Interviewer: What is the target, and where does the binder sit on it?

Designer: It is the methyl-accepting transducer domain-containing protein from Agathobacter rectalis, possibly just one domain of it. Proteins of this family typically relay chemical signals in bacteria. The site is helical: greasy side chains such as F23, V30, I33, V62, V68 and L72, with polar and charged ones such as R22, E32 and E57 among them. The binder is a minibinder of 94 residues, and its helices 2 and 3 make nearly all the contacts. No experiment stands behind any of this; structures and binding outcomes alike are computed predictions.

Interviewer: Here are the starting sequences, the target first.
Target: MIMVGANSVLTTKVIRENTRKRFTEVAVAVEEIGNSMTLTLKALAEGKQDIERLASEVEASVDNGTEVTEKLEKALISIIRSI
Starting binder: DNFHLSDDDLDDLEAEVEGMNVSDAKKEFVKLAVQYIKNAKLFLKRLQKVIDAGMDSDVLKNAYKVNEAKVRKLQKALKETVEELKKEDAAAAQ

Here is the predicted structure of the unmutated complex.
């Protein structure tokens, strides 16, 4: 149960705003990594294919990261809407 | 600045948030973020194997360094988010 008074309401509002900011920063960091991983995969594909199996393993990580990013974005929207 | 969270540290963060009185959406986000970090660390291991196997270019070596730095930044951001959630959880208990 949240104790509610003038100072408690203001403190709770500040904590919620800070929390929203933190979740957004995590989502931005995830997106930046996703972009960087995609660029890395393109560099791999442009190289000679002496190690095609290892490149496929890297691709699997990029694909999984994309899937998790989509779920993170949906969770973030739910967090933002609950405030 | 050599911030690092082991897989055990990440599991501990996830378990800590699961025990908090915070929304299911926040718990799910942290769970997904932990999954993402584990995937990103595995990506780095796989990329290192490609480099070690002879695809040894300045582009790939630089890509490894850039991705490693971004993964560290993400780990720090998640840790800070969990610390902020602790404040929210404590405030809800009062």

Interviewer: The start is the current lead, then. M55 is in the loop between helices 2 and 3. Say we engineered M55L into the binder. Gain, loss, or no real change in binding?

Designer: No real change is predicted, so the lead stays. M55 packs against the target's L44, G47 and I51; L55 keeps G47 and I51 but loses L44. One greasy side chain replaces another, which probably explains the small effect.

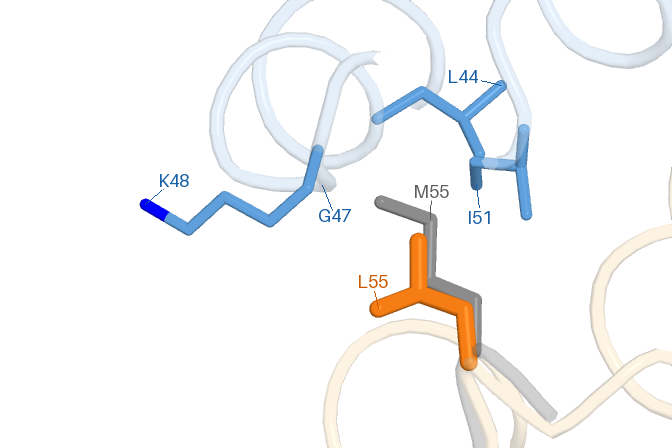
M55L in close-up, with the old side chain gray, the new one orange, and the target's L44, G47, K48 and I51 blue. Only one of the repeated predictions is pictured each time, with dashes for its possible hydrogen bonds; a bond that most other predictions lack is treated as absent in the text.

Interviewer: Now a double mutant in helix 2. What's the predicted binding outcome of A40M with F43Y?

Designer: A reduction, so neither swap is kept. In the lead, F43 nestles among the target's M37, T40, V58, S61 and V62, while A40 only grazes M37. The model can't place the mutant reliably, so there are no new contacts to compare. Tyrosine's hydroxyl may sit poorly in that largely greasy pocket, but the bulkier M40 could equally be at fault.

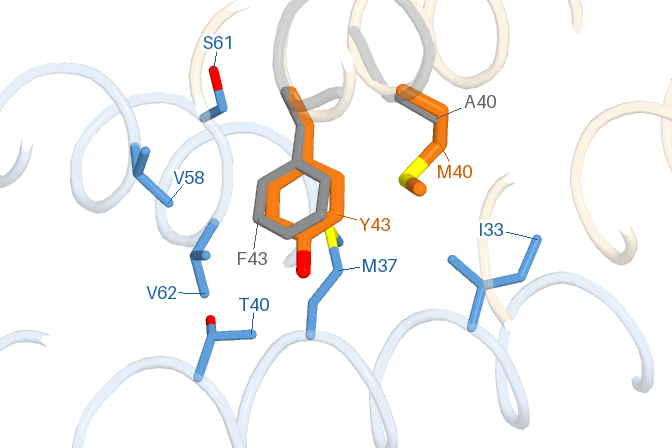
A40M and F43Y in close-up, with the target's I33, M37, T40, V58, S61 and V62.

Interviewer: E80 is in helix 3, facing the target's R22. Would E80D disrupt binding to the target?

Designer: No, binding looks undisturbed in the predictions, and the lead stands. E80 forms a salt bridge with R22; D80 still packs against R22 but no longer forms the bridge. Aspartate has the same charge on a shorter side chain, which may be why so little changes.

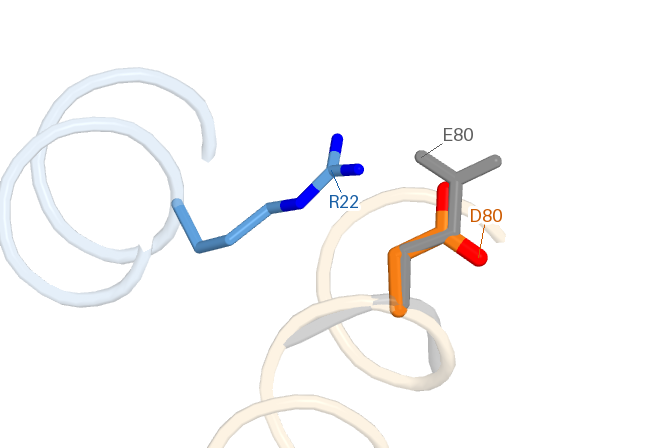
E80D in close-up, beside the target's R22.

Interviewer: How would you characterise the impact of V66A, also in helix 3, on the bound state?

Designer: The bound state is predicted to be unaltered, and V66 stays. It only brushes the target's S36, and A66 has no lasting contact at all. There was probably little there to lose.

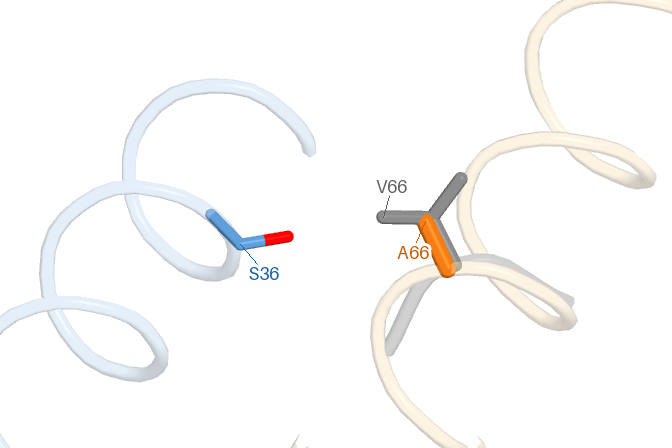
V66A in close-up, with the target's S36.

Interviewer: V50 is towards the end of helix 2, against the target's L44 and L54. Is this binder improved by V50R?

Designer: It appears so, and by a large predicted margin; this mutant becomes the current lead. R50 gives up L44, keeps L54 and gains a salt bridge with the target's E57. That new charge pairing is the likely reason, even though R50 also sits near a like charge, the target's R53. Nearby, the binder's L47 shifts from T40 to L54.

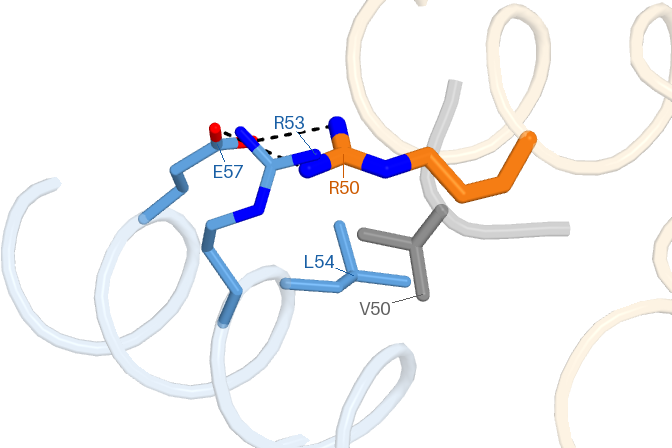
V50R in close-up, the old binder laid onto the new pose, with the target's R53, L54 and E57.

Interviewer: Two swaps in helix 3 next. Say we engineered L74V and E84L into the binder together. Gain, loss, or no real change in binding?

Designer: A predicted loss, so both are dropped. L74 packs on the target's A29, V30 and I33, and the shorter V74 misses V30. E84 touches N18, T19 and R22, and L84 no longer reaches R22. The binder's T81 also loses its hydrogen bond to the backbone of R22. Less greasy cover and a missing negative charge near R22 could both matter, but the pair can't be separated.

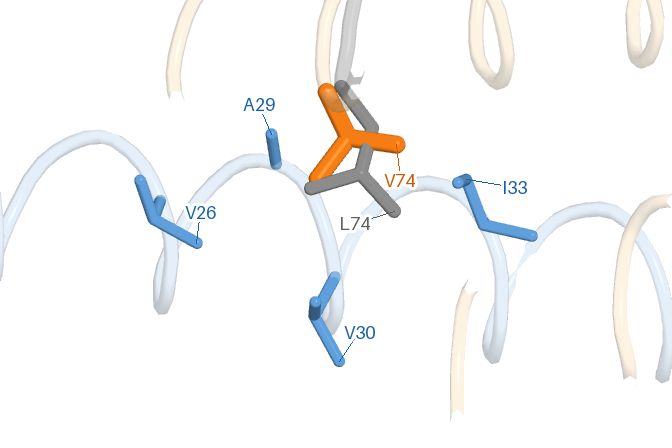
L74V in close-up, with the target's V26, A29, V30 and I33.

Interviewer: K70 is in helix 3, over the target's I33 and S36. What's the binding outcome of K70E?

Designer: A reduction, according to the predictions, so K70 stays. E70 still packs on I33 but loses S36. The target's E32 is close by, so reversing the charge probably sets two negatives near each other.

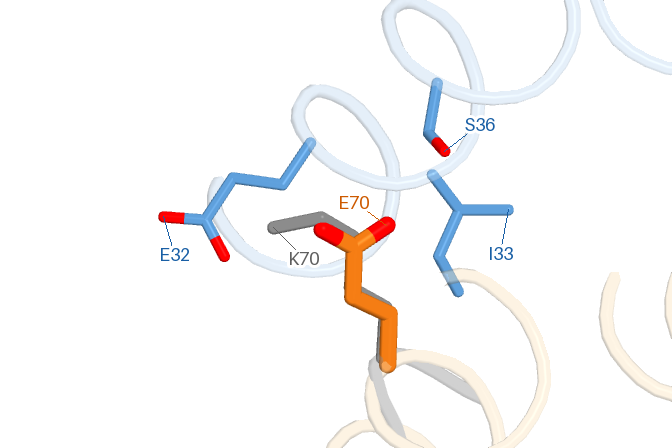
K70E in close-up, with the target's E32, I33 and S36.

Interviewer: A77, in helix 3, packs on the target's V26. Would A77K disrupt binding to the target?

Designer: No, predicted binding looks undisturbed, and the lead is unchanged. K77 swaps the contact with V26 for a salt bridge with the target's E25. The gain and the loss may roughly cancel.

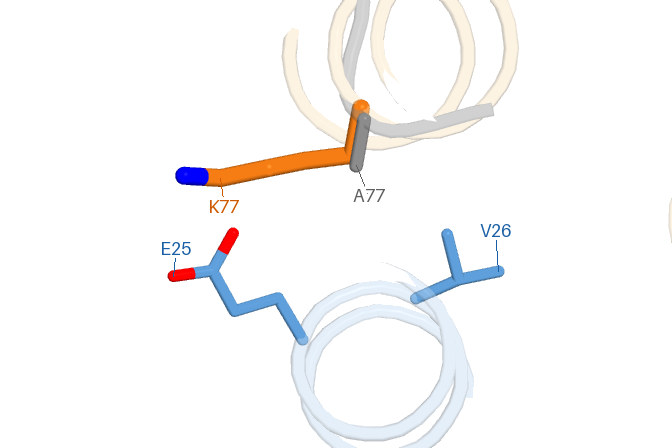
A77K in close-up, with the target's E25 and V26.

Interviewer: How would you characterise the impact of A33G, in helix 2, on the bound state?

Designer: Unaltered, as far as the model can tell, so A33 stays. It touches the target's V26 and L72 only lightly, and G33 keeps just the faint touch on L72. So small a contact probably has little to give up.

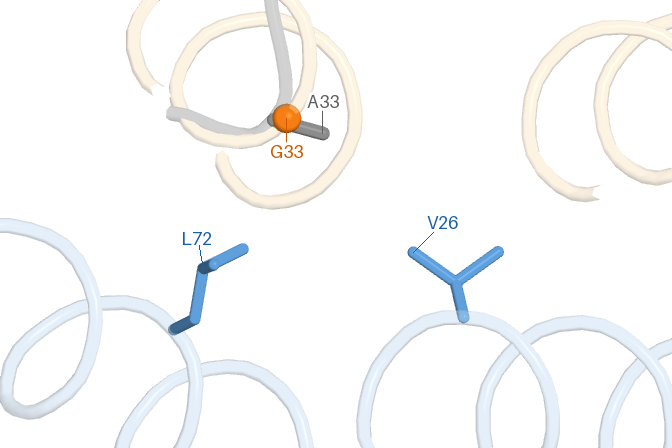
A33G in close-up, with the target's V26 and L72.

Interviewer: Back to position 43, in a double mutant. Is this binder improved by F43P together with K87E, the second one in helix 3?

Designer: It appears not; predicted binding worsens by a wide margin, and neither swap is kept. P43 loses the target's T40 but still meets M37, V58 and S61. K87 packs on I15, and E87 has no steady contact. The binder's R46 also trades its hydrogen bonds at E57 and S61 for a salt bridge with E57. Proline fits badly inside a helix, so it is a natural suspect, though K87E may contribute.

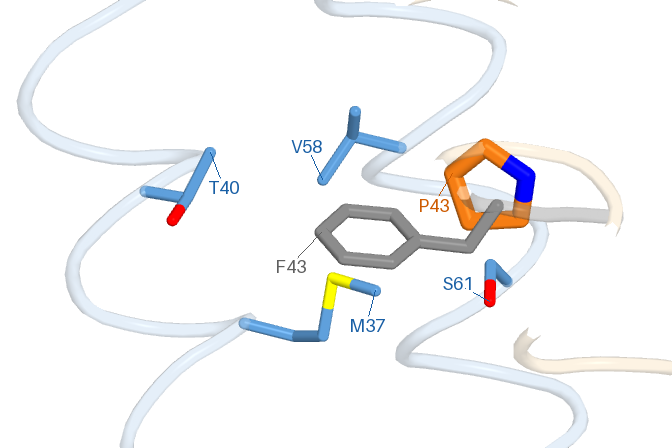
F43P in close-up, with the target's M37, T40, V58 and S61.

Interviewer: Say we engineered D9E, in helix 1, and R46K, in helix 2, into the binder. Gain, loss, or no real change in binding?

Designer: A gain is predicted, and the lead now carries both. K46 keeps R46's hydrogen bonds to the backbone of the target's E57 and to S61, and also packs on V58. Position 9 doesn't touch the target before or after. K46's extra contact may help, but the two swaps were never tried apart.

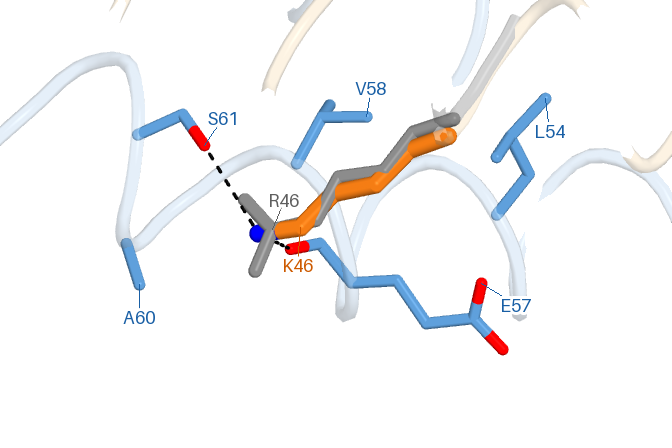
R46K in close-up, with the target's L54, E57, V58, A60 and S61.

Interviewer: K26, in helix 2, lies against the target's F23 and I79. What's the binding outcome of K26A?

Designer: A predicted reduction, so K26 stays. A26 still packs on F23 but no longer reaches I79, although the neighbouring A25 picks that residue up. Lysine's long carbon chain probably covers this greasy patch better than alanine can.

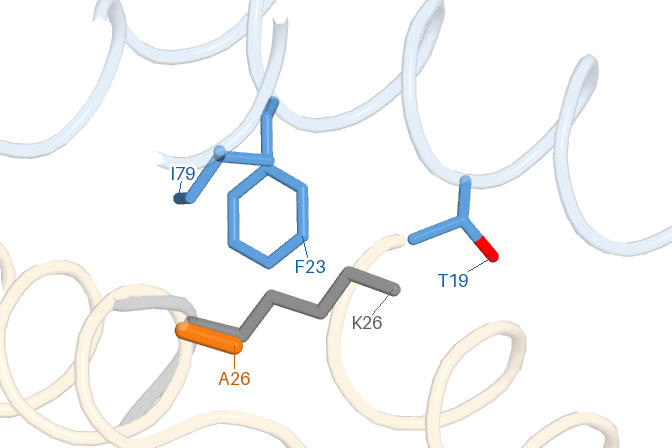
K26A in close-up, with the target's T19, F23 and I79.

Interviewer: A53, near the end of helix 2, has no steady contact with the target. Would A53E disrupt binding?

Designer: No, it is predicted to enhance binding, and the mutant becomes the current lead. E53 doesn't touch the target either. Elsewhere, F43 gains V62 while K46 stops packing on E57. These small shifts don't explain the gain.

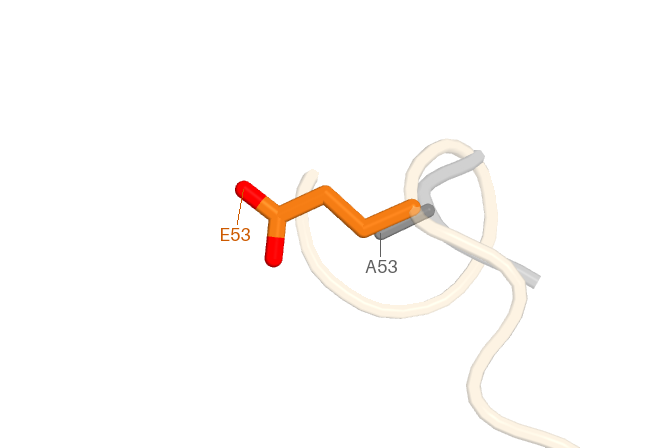
A53E in close-up, with no target residue near enough to be drawn.

Interviewer: L85, in helix 3, packs on the target's T19 and F23. How would you characterise the impact of L85Y on the bound state?

Designer: The bound state is predicted to be destabilised, so L85 stays. Y85 keeps F23 but loses T19, and the binder's F29 loses A27. The larger, more polar tyrosine probably fits this spot less well.

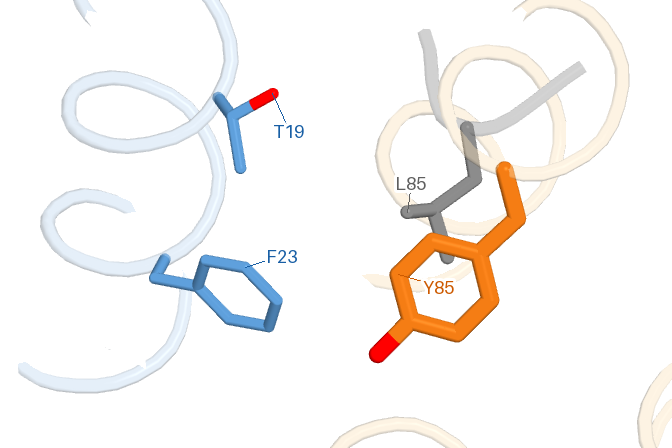
L85Y in close-up, with the target's T19 and F23.

Interviewer: E88, near the end of helix 3, packs on the target's I15 and hydrogen-bonds to T19. Is this binder improved by E88I?

Designer: It appears not; nothing changes in predicted binding, and E88 remains. I88 loses both interactions and only skims T19. E84 also lets go of N18 and T19, while A77 gains V26. The contacts alone would suggest a loss, so they don't account for this result.

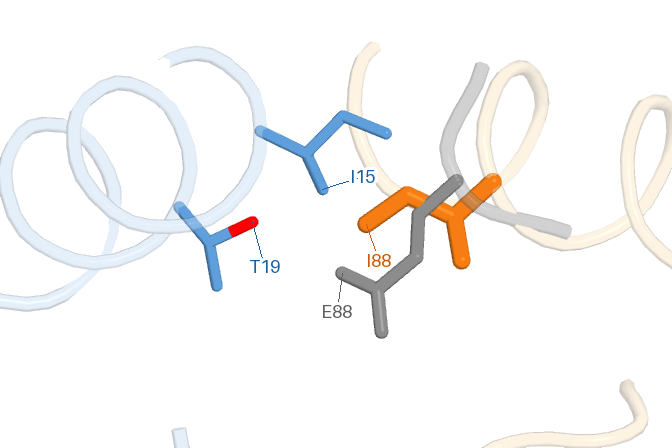
E88I in close-up, with the target's I15 and T19.

Interviewer: Say we engineered V66T into the binder. Gain, loss, or no real change in binding?

Designer: No real change is predicted, so V66 stays. T66 grazes the target's S36 just as valine does. As with alanine here, the contact is probably too slight to matter.

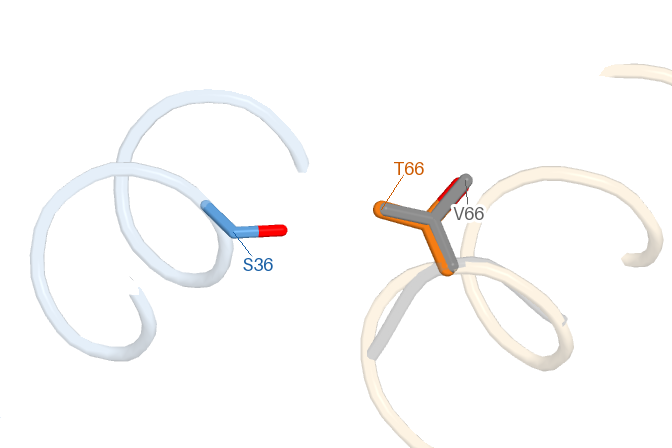
V66T in close-up, with the target's S36.

Interviewer: So which binder comes out best?

Designer: The one carrying V50R, D9E, R46K and A53E, predicted to be far better than the start.
Final binder: DNFHLSDDELDDLEAEVEGMNVSDAKKEFVKLAVQYIKNAKLFLKKLQKRIDEGMDSDVLKNAYKVNEAKVRKLQKALKETVEELKKEDAAAAQ

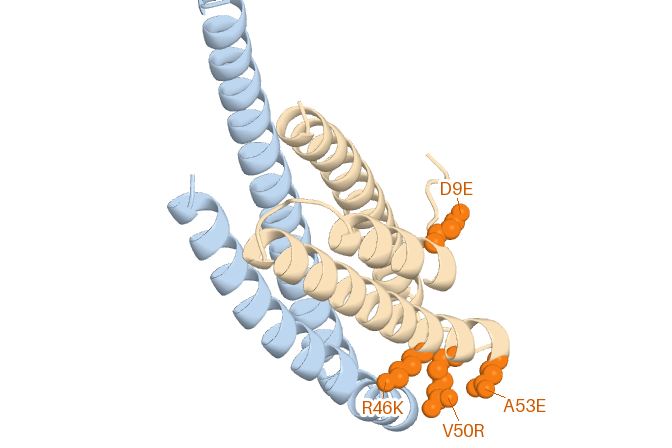
The whole final complex, target pale blue and binder pale orange, with the side chains that differ from the start as orange spheres.

Interviewer: What does this target want from a binder?

Designer: The predictions favor a positive charge at position 50, where arginine can pair with the target's E57. They favor lysine at 26, over F23 and I79, and at 70, near E32; alanine at 26 and glutamate at 70 both look worse. Position 85 wants leucine rather than tyrosine.

Other lessons are less certain. Keep phenylalanine at 43: tyrosine and proline both came out worse, though each arrived with a second swap. Leucine at 74 and glutamate at 84 look worth keeping, but they were only changed together. Lysine at 46 came with a gain it shares with D9E, and glutamate at 53 helps for reasons the contacts don't show.

Positions 33, 55, 66, 77, 80 and 88 tolerated the swaps tried. F29, L32, Y36, N39 and K73 also hold the modelled interface, through greasy packing, hydrogen bonds and a salt bridge with E32, but no swap tested them. Above all, avoid negative charge beside E32 and proline within the binding helices.